The target is an ImmA/IrrE family metallo-endopeptidase from Eubacterium, possibly a single domain of it.

Target sequence: MCREKDVVDRLVEKYKTCDPFELCDYMNIEVRYTDIGEYRGMYRYSKRNQFITINTSVPDDLLKIVCGHEIGHALLHRGMNRIFMDTTFFVPSKYERQADRVSAYLALANWDKRDLYGLSIDEIYGLTDIPVEYLWLVIGK

Starting nanobody, numbered sequentially along the chain: QVQLQESGGGLVQAGGSLRLSCAASGSIDDDDLAGWYRQAPGKQREFVAISFDDYRIYAGSVKGRFTISRDNAKNTVYLQMNSLEPEDTAVYYCNVQIGLDDYWGQGTQVTVSA

This is the structural model for those sequences.
């Protein structure tokens, strides 16, 4: 049993959506779009407010993946650090990998397992547009 | 309503230094996000630096040369710019986010001559 899958399943059951932007609304997380250089996203907690920043450079087809990653920090890492920065240029920390797994489970929650049955990773990517590096984090769990 | 006033811009030769100041008309705390952005003619506004609590985050092009700092007792954010290059020529904007509110200054011109 994976902790990341458990928290995603409970979240989706509670709010009846796996859309990370709809989840932010329910969770009272403010989403902003700001140029933050080489980082894809940022989660911070300030004065009882939660903020997700998505870099303006993030392409549209990755917006949900980046948003879901930052929700991972809100679910699993609130209170540890008051800020988390996401980049693709460094070896991910344990906490960054946990956030990536949350995002992958959220993205897959939109799909019926019966529609994915028997498909390879590449076939699942072709059907879902979920990047294979995210699919590898959660397939076989 | 918070007003931001930038100062410290000007003309400087390559290799020189400038310190920009951004004075806020209201209180700013360590966990209010403060930052600097810049815009060169014909280009989009780009990230330079942000400060949040003890964190200081820089664009790759300025890392090691620029330092963001703040003095909350004076409600002021600073940008120390060293080893300036002609590519740093731009209007520099201060940004402060207090709670859900987002404030921008009017900008200060920095010109770096070869």
């Amino acid at each position: 049993m994976c902790r990341e899958k458990d928290v995603v399943d409970r979240l989706v059951e509670k709010y009846k959506t796996c859309d990370p932007f709809e989840l932010c609304d329910y969770m009272n997380i403010e989403v902003r779009y700001t140029d933050i250089g080489e980082y894809r996203g940022m989660y911070r907690y300030s004065k009882r407010n939660q903020f997700i920043t998505i870099n303006t450079s993030v392409p549209d087809d990755l917006l949900k993946i980046v948003c879901g990653h930052e929700i991972g920090h809100a679910l699993l890492h609130r209170g540890m650090n008051r800020i988390f920065m996401d980049t693709t240029f460094f070896v991910p920390s344990k906490y960054e990998r946990q956030a990536d797994r949350v995002s992958a489970y959220l993205a897959l929650a939109n799909w019926d397992k019966r529609d994915l049955y028997g498909l390879s990773i590449d076939e699942i990517y072709g059907l879902t547009d979920i990047p294979v590096e995210y699919l590898w984090l959660v397939i076989g769990k | 309503q918070v007003q931001l006033q930038e100062s410290g811009g000007g003309l400087v030769q390559a290799g020189g230094s400038l310190r920009l100041s951004c004075a806020a008309s209201g209180s700013i705390d360590d966990d209010d996000l403060a930052g600097w952005y810049r815009q060169a003619p014909g280009k989009q506004r780009e990230f330079v630096a942000i400060s949040f609590d003890d964190y200081r985050i820089y664009a790759g092009s300025v890392k090691g040369r620029f330092t963001i700092s703040r003095d909350n007792a004076k409600n002021t954010v600073y940008l120390q710019m060293n080893s300036l290059e002609p590519e740093d020529t731009a209007v520099y904007y201060c940004n402060v986010q207090i709670g859900l509110d987002d404030y921008w200054g009017q900008g200060t011109q920095v010109t770096v001559s070869a």

However plausible, the structures and binding effects described here are computed, not measured.

The first step, Leu33→Asn in the binder's CDR1, gives a far poorer predicted binder. Leucine lies against the target's Arg44, whereas with asparagine no reliable pose emerges. The site probably needs a nonpolar partner for arginine's hydrocarbon stem. The starting design remains the incumbent, the best so far.

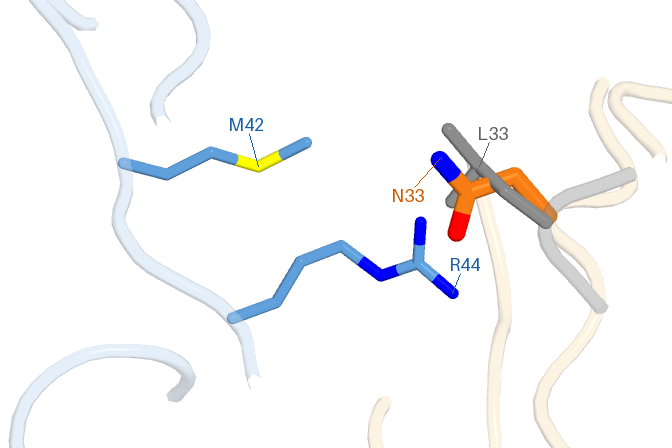
Leu33→Asn near the target's Met42 and Arg44, with the old side chain gray, the new one orange and target residues blue. Each close-up shows one of several predicted models, with close polar atoms joined by dashes; a bond that most other predictions lack is treated as absent in the text.

Combining Asp31→Ser, also in CDR1, with Leu33→Asn underperforms severely in silico. Asp31 hydrogen-bonds to the target's Ser46 and forms salt bridges with its Lys47 and Arg82, which serine cannot do. The pose is again uncertain, but Asn33 alone has that effect, so serine's share is unknown.

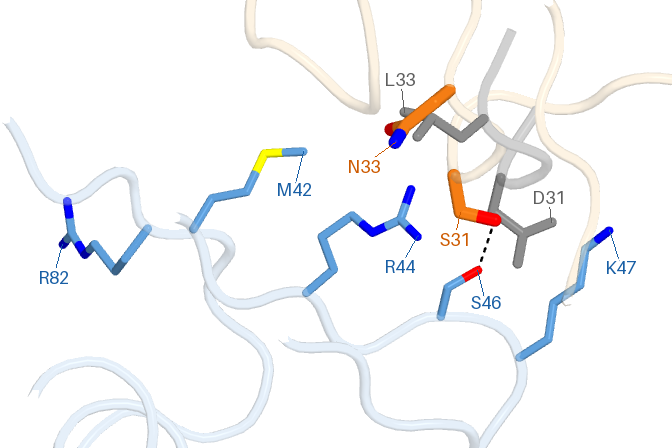
Asp31→Ser and Leu33→Asn with the target's Met42, Arg44, Ser46, Lys47 and Arg82.

Asp29→Lys in CDR1 with Leu100→Phe in CDR3 is predicted to stabilize the complex. Position 29 gives up its salt bridge to the target's Lys47, and Asp31 loses its own to the target's Arg82. Phenylalanine, however, keeps leucine's contacts with target residues Glu30 and Phe51 and its backbone hydrogen bond to Arg32, while also reaching Asn49. The broader ring may cover this strand surface better, though two swaps cannot be separated here. Both enter the incumbent.

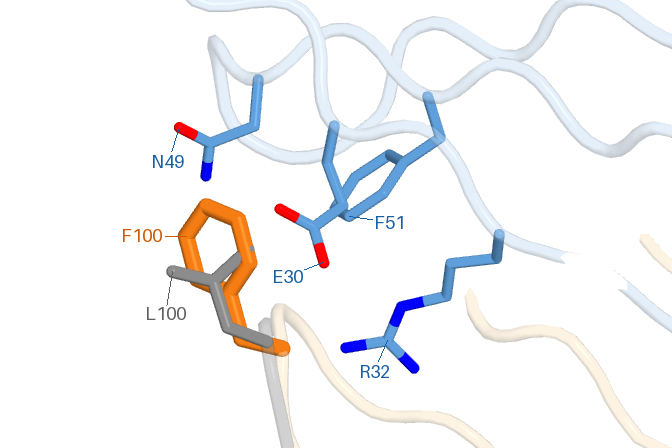
Leu100→Phe with the target's Glu30, Arg32, Asn49 and Phe51.

Tyr55→Phe in CDR2 with Phe100→Met makes a poorer predicted binder. Phe55 still rests on the target's Asn81 and Ile83 but lacks the hydroxyl that bonded to the Asn81 backbone. Met100 no longer reaches the target's Asn49. Either loss could be responsible.

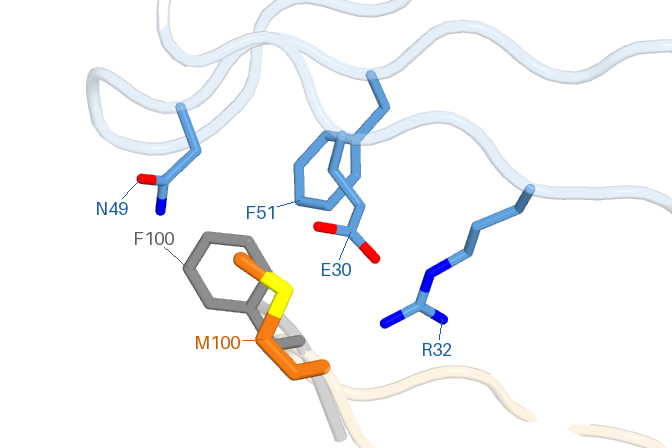
Phe100→Met with the target's Glu30, Arg32, Asn49 and Phe51.

The reversion Phe100→Leu is predicted to destabilize the complex greatly. The pose shifts, and leucine touches only the target's Asn49, losing Glu30, Phe51 and the backbone bond to Arg32. Since Lys29 stays in place, this step suggests that phenylalanine supplied the earlier gain.

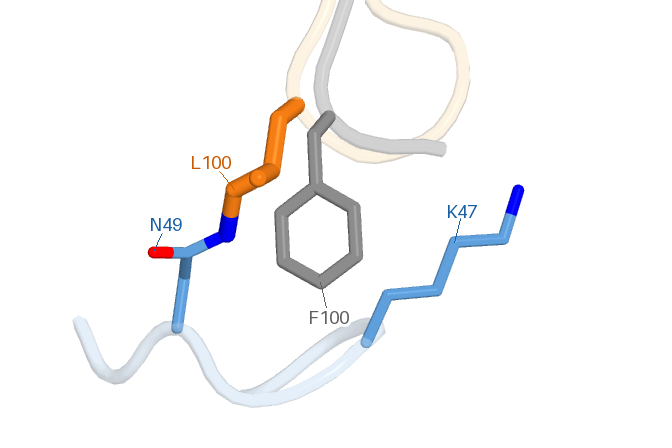
Phe100→Leu near the target's Lys47 and Asn49, with the old binder laid onto the new pose.

With Asp32→Tyr in CDR1 and Phe100→Trp, the design is a much poorer predicted binder. Tyr32 finds no lasting partner in place of the salt bridge to the target's Lys47, and the binder's Asp31 loses its bridge there too. Tryptophan, perhaps too bulky, keeps the target's Glu30 and Arg32 but leaves Asn49 and Phe51. Both swaps may contribute.

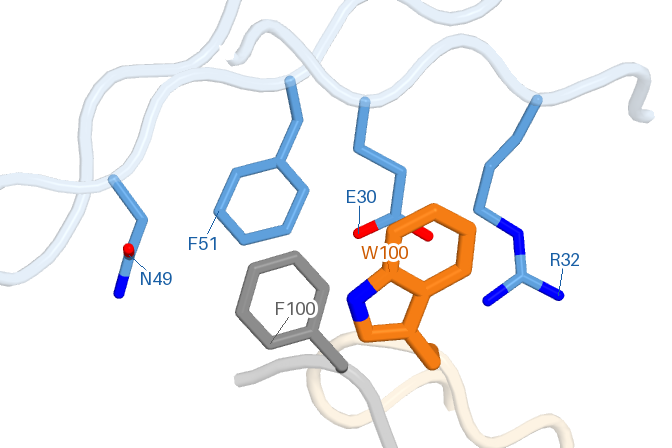
Phe100→Trp with the target's Glu30, Arg32, Asn49 and Phe51.

Ile57→Met in CDR2 with Phe100→Arg performs about level with the incumbent in silico. Methionine stays on the target's Tyr39 and trades Ile83 for Met42. Arginine loses the target's Asn49 but lies along Phe51 and adds a salt bridge to Glu30, which may compensate for the missing ring. Neither swap is adopted.

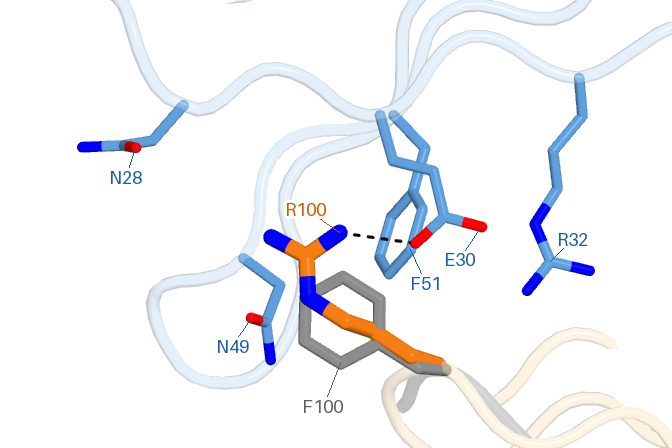
Phe100→Arg with the target's Asn28, Glu30, Arg32, Asn49 and Phe51.

The pair Tyr55→Gly and Phe100→Tyr underperforms in silico. Glycine has no side chain to offer the target's Asn81 and Ile83, and Tyr100 loses contact with its Asn49 and Phe51. The binder's Asp31 and Asp32 also let go of the target's Lys47, so the cost cannot be pinned on one site.

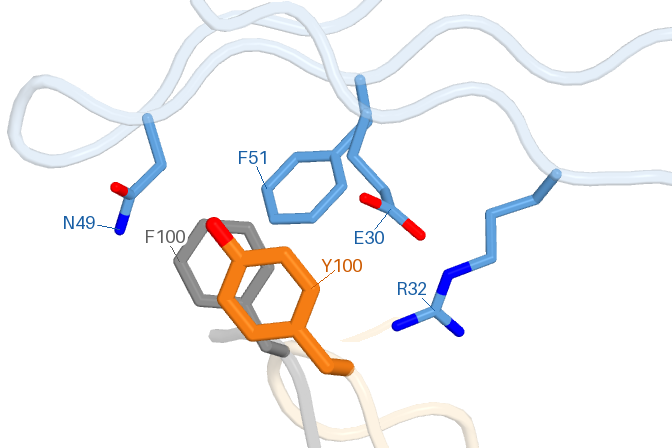
Phe100→Tyr with the target's Glu30, Arg32, Asn49 and Phe51.

Asp31→Glu is predicted to destabilize the complex. Aspartate makes backbone hydrogen bonds to the target's Arg44 and Ser46 and a salt bridge to Lys47, while glutamate merely grazes this stretch. The neighboring Asp32 trades its own bridge for a hydrogen bond to the target's Ser46. The charge is unchanged, so the extra methylene probably spoils the geometry.

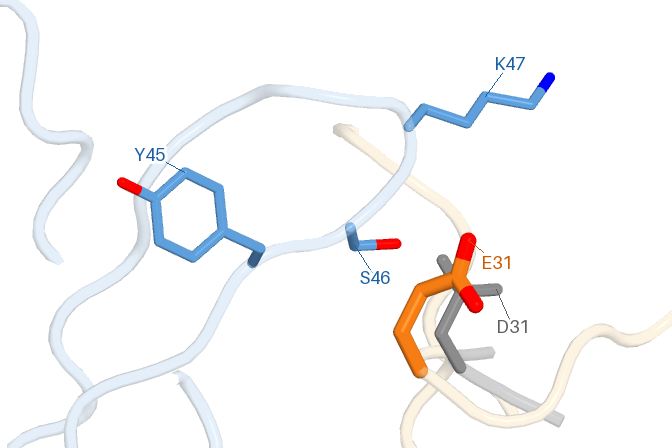
Asp31→Glu with the target's Tyr45, Ser46 and Lys47.

A far poorer predicted binder results from Ile50→Phe in CDR2. Both side chains touch the target's Met42, but the binder's framework Tyr37 loses its hydrogen bond to the backbone of the target's Asp35, and binder Asp31 loses its packing against target Ser46. The larger ring may wedge the surfaces apart.

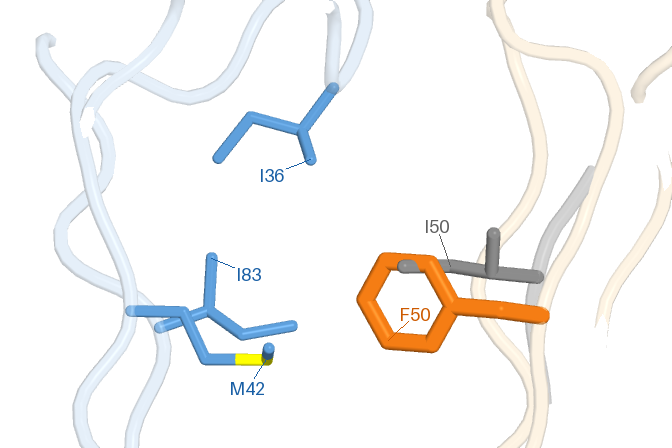
Ile50→Phe with the target's Ile36, Met42 and Ile83.

Gly99→Tyr in CDR3 leaves predicted binding essentially unchanged. Glycine only brushes the target's Phe51, while tyrosine leans on its Lys47. There seems to be room for a ring but little reward for one, and the incumbent keeps glycine.

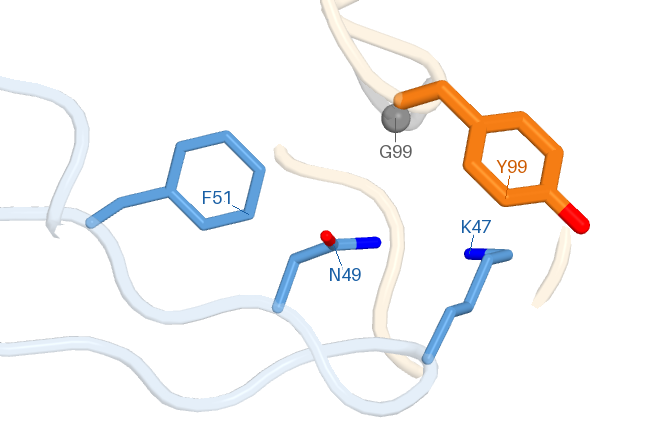
Gly99→Tyr with the target's Lys47, Asn49 and Phe51.

Leu33→Phe underperforms by a wide margin in silico. The ring only skims the target's Thr34 and Arg44, and the binder's Asp31 loses its backbone bond to the target's Ser46 and its bridge to Lys47. Taken with the asparagine result, this suggests that position 33 needs leucine's shape as well as its nonpolar character.

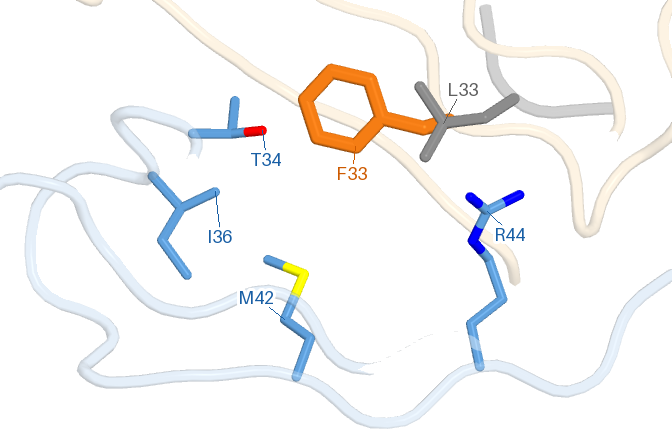
Leu33→Phe with the target's Thr34, Ile36, Met42 and Arg44.

Lys29→Asn with Tyr55→Asp yields a poorer predicted binder. Position 29 hardly meets the target's Lys47 in either form. Aspartate at 55 abandons the target's Asn81 and Ile83 and forms no stable pair with the nearby Arg82, while the binder's Asp31 again loses bonds. The lost packing at 55 is the likelier cause, though it is not isolated.

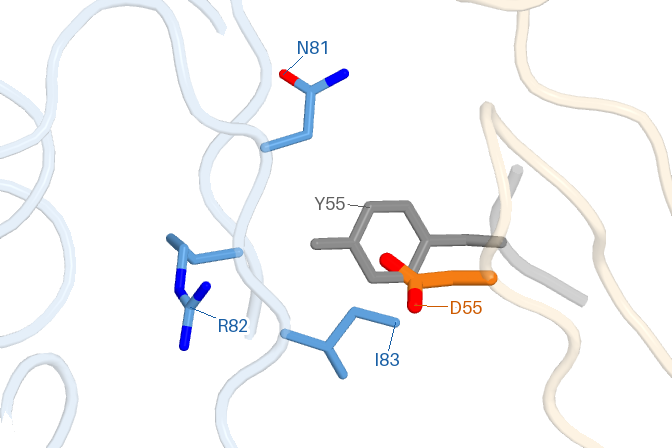
Tyr55→Asp with the target's Asn81, Arg82 and Ile83.

The swap Ile57→Leu outperforms the incumbent in silico. Both isomers sit against the target's Tyr39 and Ile83, so the contacts do not explain the gain. Moving the branch point may simply improve the fit. Leu57 is carried forward.

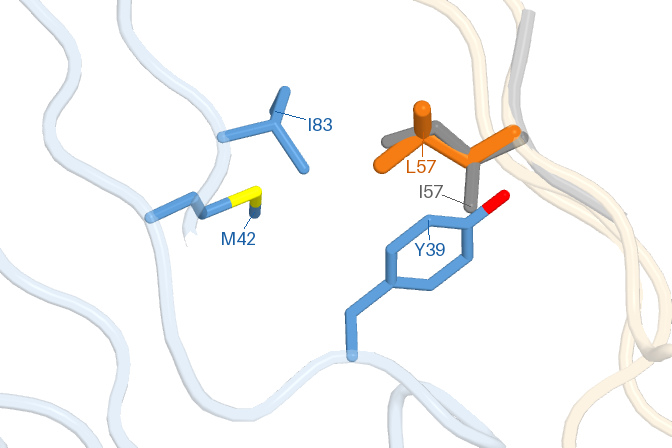
Ile57→Leu with the target's Tyr39, Met42 and Ile83.

Together, Asp31→Glu and Tyr55→Ser are predicted to destabilize the complex. Glutamate keeps the backbone bond to the target's Arg44 but loses the hydrogen bonds and salt bridge to Ser46 and Lys47. Serine scarcely reaches the target's Ile83 and misses Asn81. Glu31 was already unfavorable alone, so serine's cost is uncertain.

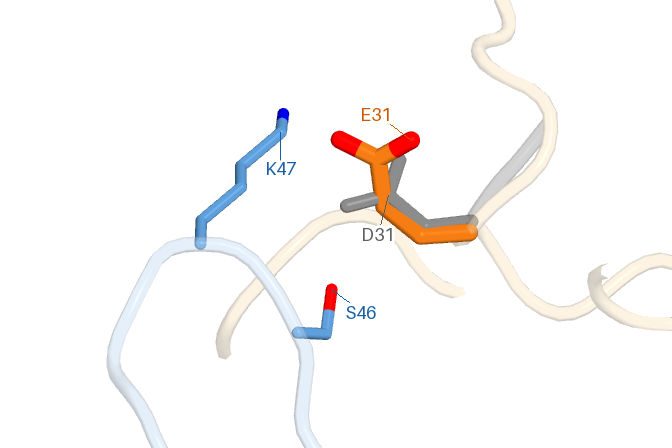
Asp31→Glu with the target's Ser46 and Lys47.

Tyr55→Lys with Arg56→Ile, both in CDR2, gives a better predicted binder. Lysine's long stem preserves the packing on the target's Asn81 and Ile83, although the hydrogen bond is gone and its charge lies near Arg82. Position 56 makes no persistent contact before or after. The contacts leave the gain unexplained, and neither swap can claim it alone. Both join the incumbent.

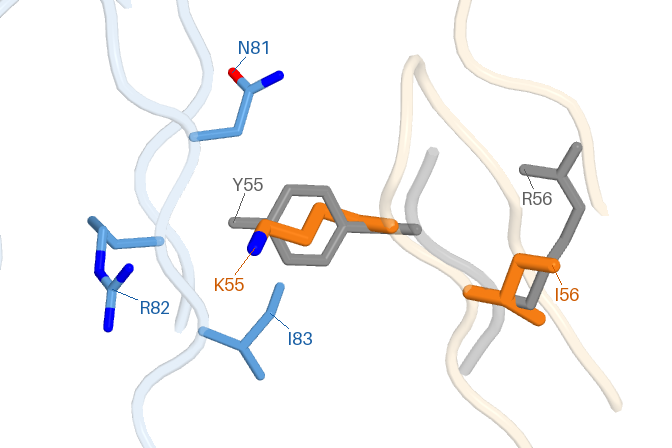
Tyr55→Lys and Arg56→Ile near the target's Asn81, Arg82 and Ile83.

Phe52→His in CDR2 is predicted to destabilize the complex sharply. Phenylalanine spans the target's Met42, Arg44, Asn81 and Ile83, whereas histidine holds only the first two. The binder's Ile50 and Lys55 also lose contacts. A smaller, more polar ring seems unable to bridge this patch, and the incumbent stands.

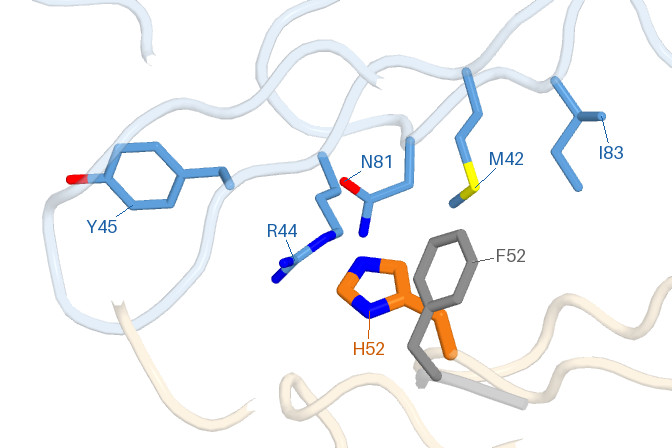
Phe52→His with the target's Met42, Arg44, Tyr45, Asn81 and Ile83.

The best design overall carries Asp29→Lys, Tyr55→Lys, Arg56→Ile, Ile57→Leu and Leu100→Phe. It is a far better predicted binder than the start, and its interface is modelled with confidence.

Final sequence: QVQLQESGGGLVQAGGSLRLSCAASGSIKDDDLAGWYRQAPGKQREFVAISFDDKILYAGSVKGRFTISRDNAKNTVYLQMNSLEPEDTAVYYCNVQIGFDDYWGQGTQVTVSA

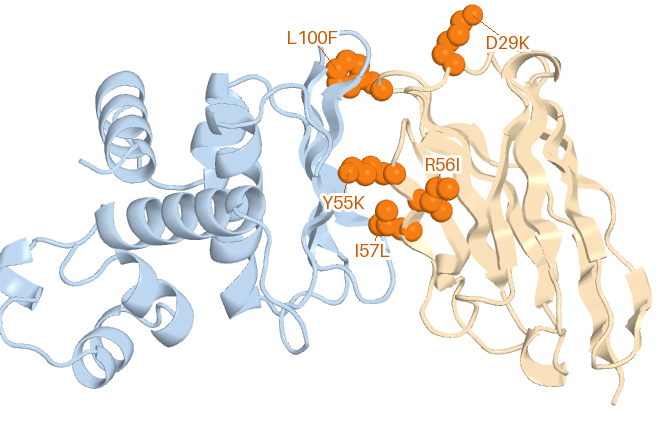
The final complex, with the target pale blue, the binder pale orange and side chains that differ from the start as orange spheres.

The predictions favor a binder that meets the target's Ser46 and Lys47 with short acidic side chains at 31 and 32, and its Arg44 with leucine at 33. In CDR2 they favor a compact nonpolar residue at 50, phenylalanine at 52 and leucine at 57, together covering the target's Tyr39, Met42 and Ile83. Position 55 appears to need enough length to reach the target's Asn81 and Ile83, with lysine doing best alongside Ile56. At 100, phenylalanine suits the target's Glu30, Asn49 and Phe51, and arginine is a possible alternative, seen only with Met57. Framework residues Tyr37 and Phe47, never varied, hold the target's loop around Asp35.

The predictions disfavor glutamate at 31, asparagine or phenylalanine at 33, phenylalanine at 50, histidine at 52 and leucine at 100. Short residues at 55, tyrosine at 32, and methionine, tyrosine or tryptophan at 100 also look unpromising, though each was tried only alongside another swap.